The target is a HEAT repeat domain-containing protein from the Terrabacteria group.

Target sequence: MSERITNNYNPTPDDIREWGYDEDLYFMEQDEDLLLYGLGYVPVLLELAQDPACPKQDYALWILGQFARESALYRRSEQLEGLQKVVVLLQTSQPSVQDWRNYVDRLLAYQAPPFAVNEQKAWIMAQDLLVGIGRVGQINRVTEQPSDVWCFSLITSIHEQLSITKRTGVYTYQRLV

Starting minibinder: MSLSLEELREELASIDPSNLDKSDMRKLFRLYNKVTFGHITDEDFIEIIELVEKYRRVKRYYLEHKR

This is the structural model for those sequences.
């Protein structure tokens, strides 16, 4: 049917519910899961993720996980603020959705407004941020940087560095030449 | 078999979901979520390794460091 989300770039919550319960629409087109990366879709995706009868329960949760992770990684403050409002009100008996809520809480803690970022938080932030941009590997602390930043580099590529401002958590990724 | 959570997440991300049957597809996303949220058991670890070995072209990947 043409009213399915495959031909609609602005699906409604009802379109998402129909898609969620239709086992035959699991992967509609390449990159169509990206249509669901939006704060406005979080409530309906949580509805699907909380229903054990939903064929796309785990897929909806995966989208929610990736949306939260990307919002934190790229410091998309509007998305992070919206996620905070959602998780504060979220009541669920589903353990996997409770895990997602706890994950969002951890991500938000790393994005807290201009608070001092201690070294332990900086290590966690650096690991998550580098993985999010596709840089996998062990990181090391770089101690030869200004005293107001936590600086990290990849063990396999000392020319790729992530600096996190101690006072604010503002970060900069750069590739040194 | 001592892989970090980030290494496990990457291994799961390397699987092309278009090649999985529906049961393995649901398992993939369930395990991916558990790794991402940081709540895996020893049984989950075994399931992850088995799923990756089933759909990976290069055998013994987890027993050898990749350069």
């Amino acid at each position: 049917m043409s009213e399915r989300i495959t031909n609609n770039y602005n699906p409604t919550p009802d379109d998402i519910r129909e898609w969620g319960y239709d086992e035959d629409l699991y992967f509609m087109e390449q990159d169509e899961d990206l249509l669901l990366y939006g704060l406005g879709y979080v409530p309906v995706l949580l509805e699907l993720a909380q229903d054990p009868a939903c064929p796309k329960q785990d897929y909806a949760l995966w989208i929610l996980g990736q949306f939260a992770r990307e919002s934190a990684l790229y410091r998309r403050s509007e998305q992070l603020e919206g996620l905070q409002k959602v998780v504060v009100l979220l009541q669920t008996s589903q353990p996997s959705v409770q895990d997602w809520r706890n994950y969002v809480d951890r991500l938000l803690a790393y994005q807290a407004p201009p608070f001092a970022v201690n070294e332990q938080k900086a290590w966690i932030m650096a690991q998550d941020l580098l993985v999010g941009i596709g840089r996998v590997g062990q990181i090391n602390r770089v101690t030869e940087q200004p005293s107001d930043v936590w600086c990290f580099s990849l063990i396999t590529s000392i020319h790729e560095q992530l600096s996190i401002t101690k006072r604010t958590g503002v970060y900069t990724y750069q590739r040194l030449v | 078999m001592s892989l970090s959570l980030e290494e496990l997440r990457e291994e799961l991300a390397s699987i092309d979901p278009s090649n999985l049957d529906k049961s393995d597809m649901r398992k993939l996303f369930r395990l991916y979520n558990k790794v991402t949220f940081g709540h895996i058991t020893d049984e989950d670890f075994i399931e992850i390794i088995e799923l990756v070995e089933k759909y990976r072209r290069v055998k013994r990947y987890y027993l050898e460091h990749k350069r």

Every structure and outcome here is predicted by a model, not measured in an experiment.

## Trial 1: Position 33

The binder's Asn33, on helix 2, hydrogen-bonds to the backbone of target Asp58 and Trp62 and rests against Leu61 and Trp62. What does Asn33→His do?

The modelled interface deteriorates sharply, and no reliable pose emerges. A bulkier ring probably cannot reproduce the small amide's backbone hydrogen bonds. Asn33 stays.

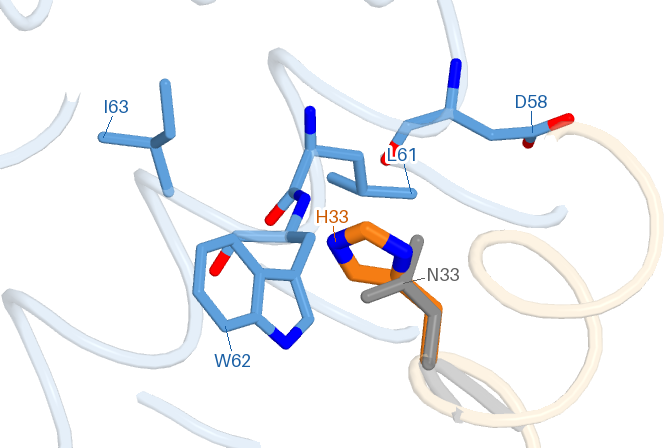
Asn33→His on the earlier pose, with the old side chain gray, the new one orange, and target Asp58, Leu61 and Trp62 blue. Only one of the repeated predictions is pictured each time, with dashes for its possible hydrogen bonds; the text counts only contacts that most of the models share.

## Trial 2: Positions 9, 10 and 29

On binder helix 1, Arg9 grazes target Val131 and Glu10 grazes Val136; on helix 2, Phe29 lies against target Asp58, Tyr59 and Trp62. How do Arg9→Tyr, Glu10→Asp and Phe29→Gly fare together?

The variant ranks far worse and cannot be placed with confidence. Losing the phenyl ring beside two target aromatics is a plausible cause, though no mutation is isolated.

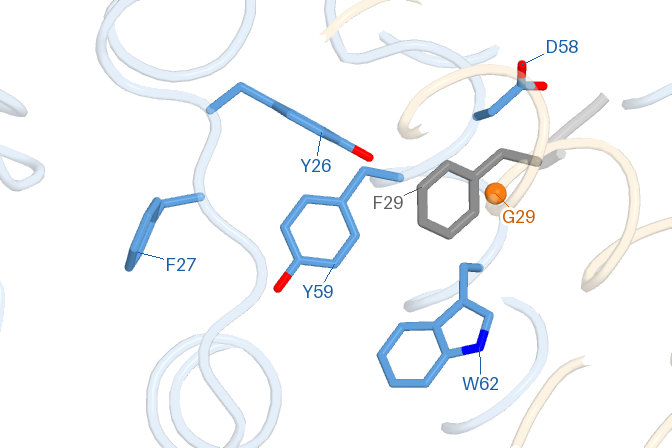
Phe29→Gly beside target Asp58, Tyr59 and Trp62.

## Trial 3: Histidine at 37

The binder's Phe37, on helix 2, sits among target Leu61, Gly65, Asp99, Trp100 and Tyr103, with a backbone hydrogen bond to Arg106. What follows from Phe37→His?

The design ranks far worse, with no dependable pose. Histidine is smaller and more polar, which likely suits this largely hydrophobic pocket poorly.

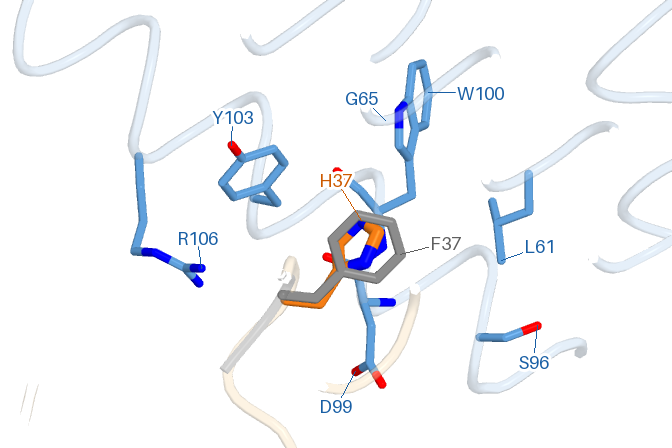
Phe37→His on the earlier pose, among target Leu61, Trp100 and Tyr103.

## Trial 4: Tyrosine at 37

Phe37→Tyr adds a hydroxyl to the binder ring lodged by target Leu61, Trp100 and Tyr103. How does it compare?

The modelled interface deteriorates greatly, leaving the pose uncertain. The pocket may lack room or a hydrogen-bond partner for the hydroxyl. Phe37 stays.

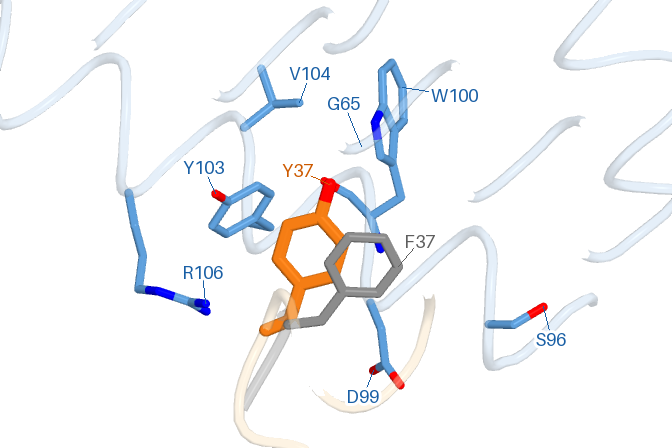
Phe37→Tyr on the earlier pose, near target Gly65, Trp100 and Tyr103.

## Trial 5: Positions 17, 22 and 33

The binder's loop residue Pro17 has no lasting target contact. On helix 2, Lys22 touches target Glu23 and forms a salt bridge with Asp24, while binder Asn33 bonds to the target backbone. What comes of Pro17→Val, Lys22→Asn and Asn33→His?

The combination ranks far worse and yields no trustworthy pose. Asn33→His did that alone, so little can be learned about the other two. The starting design remains the best so far.

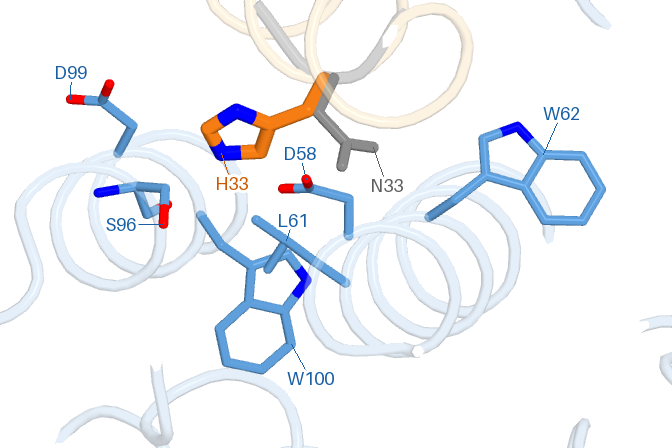
Asn33→His on the earlier pose, near target Asp58, Leu61 and Trp62.

## Trial 6: Position 18

Ser18 lies in a binder loop and makes no consistent contact with the target. What is the effect of Ser18→Arg?

The modelled interface improves, and Arg18 is carried forward. The longer side chain only brushes target Phe27, a contact too slight to explain the gain clearly.

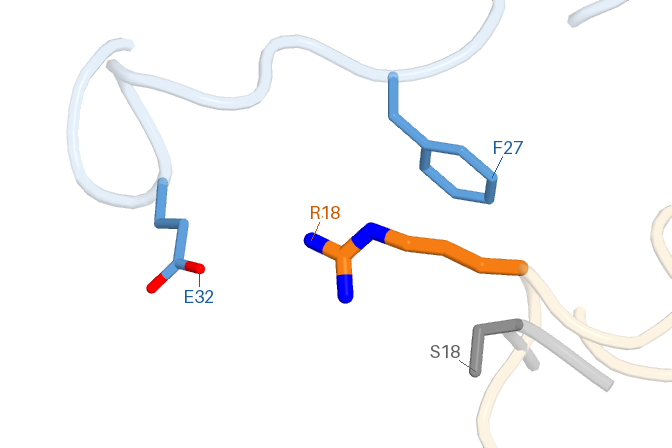
Ser18→Arg with target Phe27 and Glu32.

## Trial 7: Positions 18, 26 and 29

Binder Arg18 brushes target Phe27. On helix 2, Arg26 touches target Pro55 and hydrogen-bonds to its backbone, and Phe29 meets target Phe27, Asp58, Tyr59 and Trp62. How do Arg18→Met, Arg26→Leu and Phe29→Met rank?

They rank far worse and are dropped. Met18 has no steady contact, Leu26 leans on target Lys56, and Met29 keeps the old partners except target Phe27. The pose shifts: binder Lys22 gains target Tyr26, but Asn33 loses its bond to the target's Trp62 backbone. The lost hydrogen bonds and ring may all contribute.

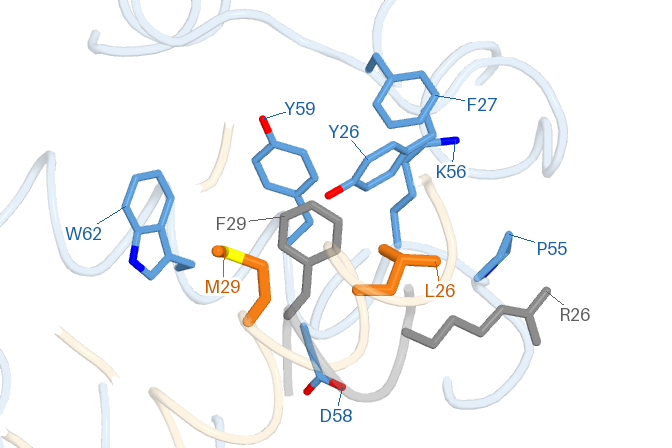
Phe29→Met and Arg26→Leu near target Pro55, Lys56, Tyr59 and Trp62.

## Trial 8: Leucine at 37

Binder Phe37 still occupies the pocket lined by target Leu61, Gly65, Asp99, Trp100 and Tyr103. What happens with Phe37→Leu?

The modelled interface deteriorates severely, with no reliable placement. Hydrophobicity alone seems insufficient: together with histidine and tyrosine, leucine suggests that the pocket needs a flat, nonpolar ring of phenylalanine's size.

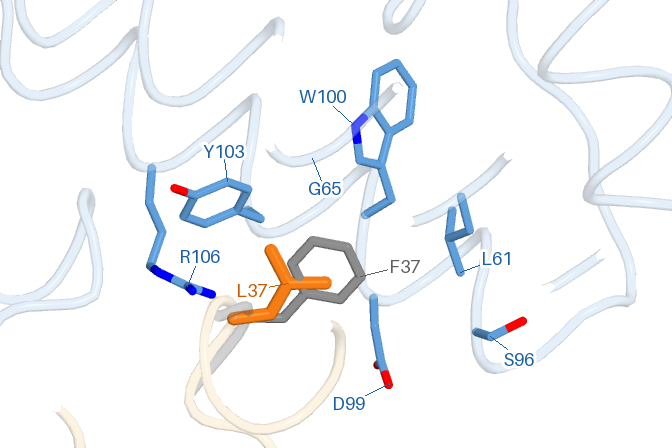
Phe37→Leu on the earlier pose, among target Leu61, Trp100 and Tyr103.

## Trial 9: Positions 5, 6 and 39

Leu5 and Glu6 on binder helix 1 have no persistent target contacts, and the binder's loop residue His39 hydrogen-bonds to target Asp99. What do Leu5→Arg, Glu6→Gln and His39→Thr bring?

This variant ranks better and becomes the best design so far. Arg5 finds no steady partner, Gln6 rests against target Gln138, and Thr39 touches target Asp99 without the hydrogen bond. The new contact may help, as may a more positive charge facing an acidic target, but the credit cannot be divided.

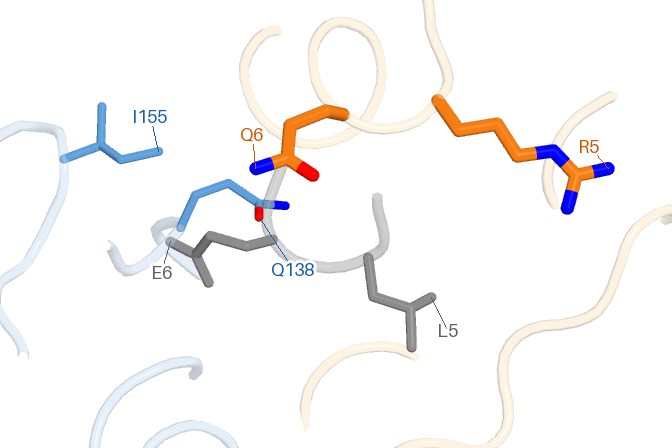
Glu6→Gln and Leu5→Arg near target Gln138 and Ile155, with the old binder laid onto the new pose.

## Trial 10: Position 21

Asp21, in a binder loop, has no regular partner on the target. Does Asp21→Ser change anything?

The ranking is essentially unchanged, so Asp21 stays. Ser21 also lacks a steady contact, which probably explains the indifference, although binder Ala13 now meets target Ile133.

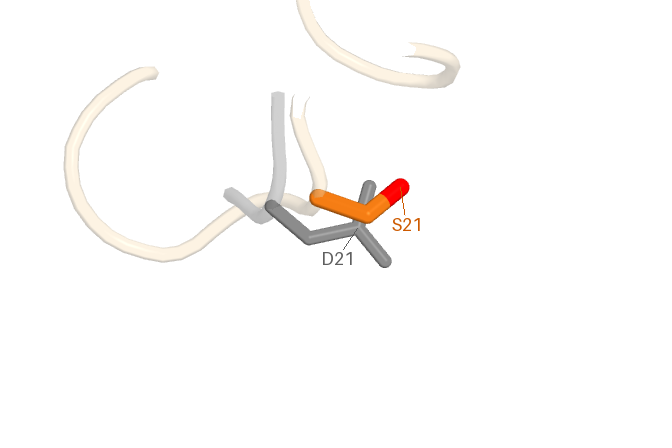
Asp21→Ser, with no target residue close enough to draw.

## Trial 11: Positions 18, 36 and 37

Binder Arg18 now grazes target Glu29, Thr36 on helix 2 lies against target Tyr103, and Phe37 fills its pocket. What results from Arg18→Ile, Thr36→Val and Phe37→Leu?

The design ranks far worse, and its pose is unresolved. Phe37→Leu was enough for that in trial 8, so the other mutations cannot be judged. None is kept.

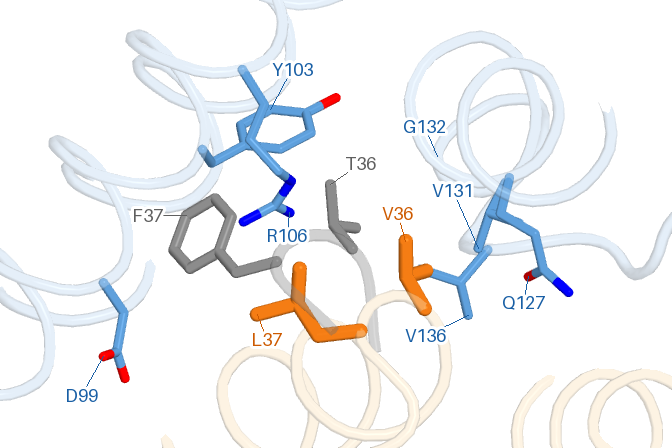
Phe37→Leu and Thr36→Val on the earlier pose, with target Asp99, Tyr103 and Arg106.

## Trial 12: Positions 26, 29 and 37

Binder Arg26 now touches target Pro55, hydrogen-bonds to Gln57 and the Cys54 backbone, and forms a salt bridge with Asp58. Binder Phe29 lies by target Tyr59 and Trp62, and Phe37 by target Trp100 and Tyr103. How do Arg26→Trp, Phe29→Val and Phe37→Lys fare?

The modelled interface deteriorates greatly, and the binder adopts a different pose. Lys37 has no steady contact, Trp26 takes over the pocket at target Leu61, Asp99, Trp100 and Tyr103, and Val29 moves to target Asp99, Asn102 and Tyr103. Plausibly the pocket rejects a charge and accepts another ring, at the expense of the original arrangement.

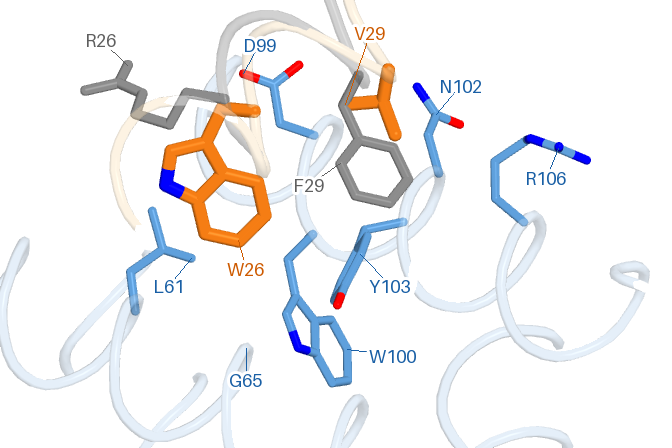
Arg26→Trp and Phe29→Val near target Trp100, Asn102 and Tyr103, with the old binder laid onto the new pose.

## Trial 13: Positions 6, 15 and 29

In the binder, Gln6 touches target Gln138, loop residue Ile15 has no stable contact, and Phe29 meets target Phe27, Asp58, Tyr59 and Trp62. What about Gln6→Asp, Ile15→Leu and Phe29→Leu?

The set ranks far worse and is discarded. In a shifted pose, Asp6 hydrogen-bonds to target Gln127, Leu15 remains without a partner, and both Leu29 and binder Met25 lose target Phe27. Poorer aromatic packing may be responsible, though the mutations are not separated.

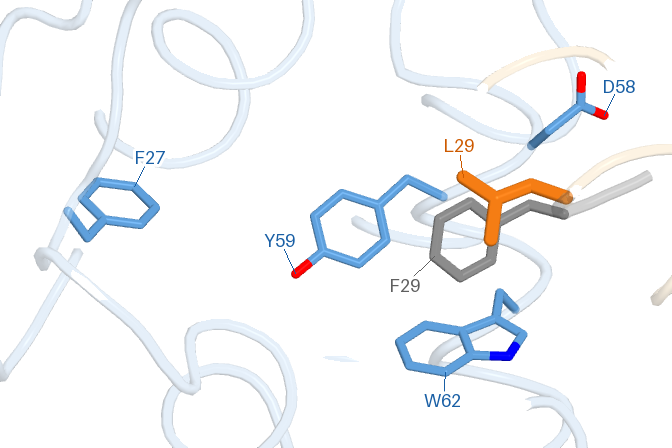
Phe29→Leu beside target Phe27, Asp58, Tyr59 and Trp62.

## Trial 14: Position 32

Tyr32 on binder helix 2 leans against target Trp62. What does Tyr32→Glu do?

The modelled interface deteriorates sharply, with no convincing pose. A carboxylate is probably a poor substitute for a ring covering tryptophan, especially on an acidic target. Tyr32 stays.

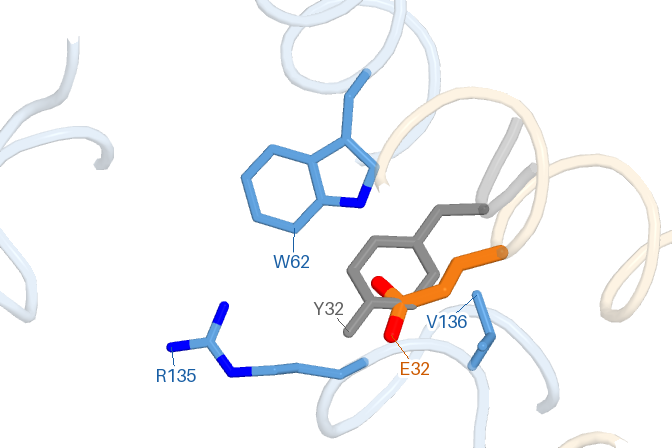
Tyr32→Glu on the earlier pose, with target Trp62, Arg135 and Val136.

## Trial 15: Positions 9, 25 and 52

In the binder, Arg9 skims target Gln127 and Val131, Met25 on helix 2 rests on target Tyr26 and Phe27, and Val52 on helix 3 has no steady target contact. How do Arg9→Tyr, Met25→Arg and Val52→Gly compare?

The modelled interface improves, and all three are kept. Tyr9 hydrogen-bonds to target Trp62 and Gln66 and lies against Val131 and Gly132. Arg25 retains target Tyr26, while Gly52 has no partner. As the pose shifts, binder Arg5 forms a salt bridge with target Asp128, though near the like-charged Arg106, and binder Lys22 gains target Glu23. Binder Ala13, Arg26 and Phe29 lose target Val136, Pro55 and Phe27, respectively.

Tyrosine's ring and hydroxyl offer a plausible explanation, but Arg9→Tyr is never tested alone. Its presence here does suggest that trial 2 suffered from its other mutations.

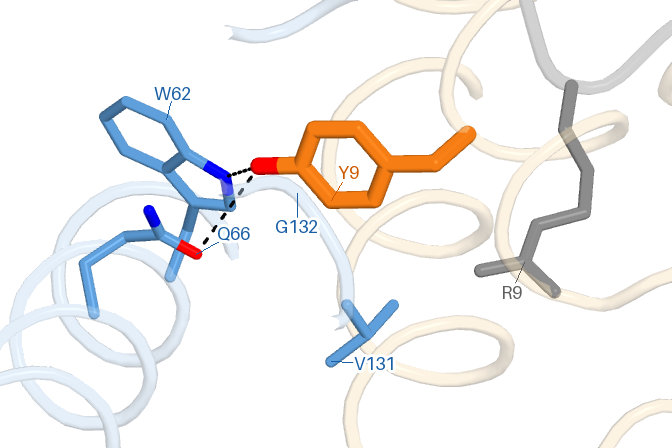
Arg9→Tyr near target Trp62, Gln66, Val131 and Gly132, with the old binder laid onto the new pose.

## Trial 16: Positions 9, 29 and 30

Binder Tyr9 bonds to target Trp62 and Gln66, Phe29 meets target Asp58, Tyr59 and Trp62, and Arg30 on helix 2 touches target Asp58. What follows from Tyr9→Trp, Phe29→Met and Arg30→His?

The variant ranks worse and is not kept. Trp9 retains only target Val131, while Met29 keeps the same neighbours. His30 adds a hydrogen bond to target Asp58, binder Thr39 adds one to target Asp99, and binder Arg26 regains target Pro55. These gains apparently fail to offset losing Tyr9's hydrogen bonds, Phe29's ring, or both.

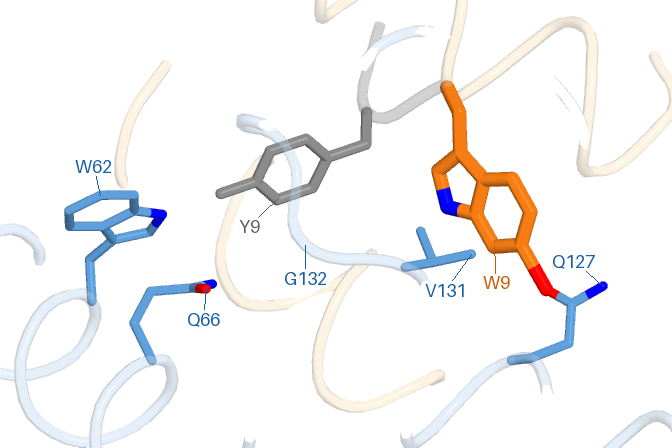
Tyr9→Trp near target Trp62, Gln66 and Val131.

## What the predictions favor

The design from trial 15 is the best overall and ranks far better than the start.

Final sequence: MSLSRQELYEELASIDPRNLDKSDRRKLFRLYNKVTFGTITDEDFIEIIELGEKYRRVKRYYLEHKR

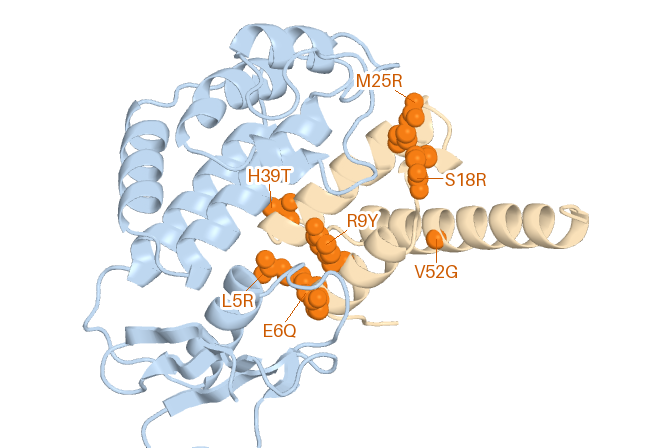
The final complex, with the target pale blue, the binder pale orange, and side chains that differ from the start as orange spheres.

The predictions favor a binder whose helix 2 carries the interface. Single mutations support a phenyl ring at 37 for the pocket around target Leu61, Trp100 and Tyr103, a small amide at 33 for the backbone of target Asp58 and Trp62, and tyrosine over an acid at 32. Combined mutations suggest keeping Phe29 against target Tyr59 and Trp62, and a ring with a hydroxyl at 9 to reach target Trp62 and Gln66.

Around this core, the favored design pairs binder Arg5, Lys22 and Arg26 with target Asp128, Asp24 and Glu23, respectively, though no salt bridge is tested alone. The predictions argue against histidine at 33, glutamate at 32, giving up the ring at 29, and even seemingly conservative replacements for Phe37.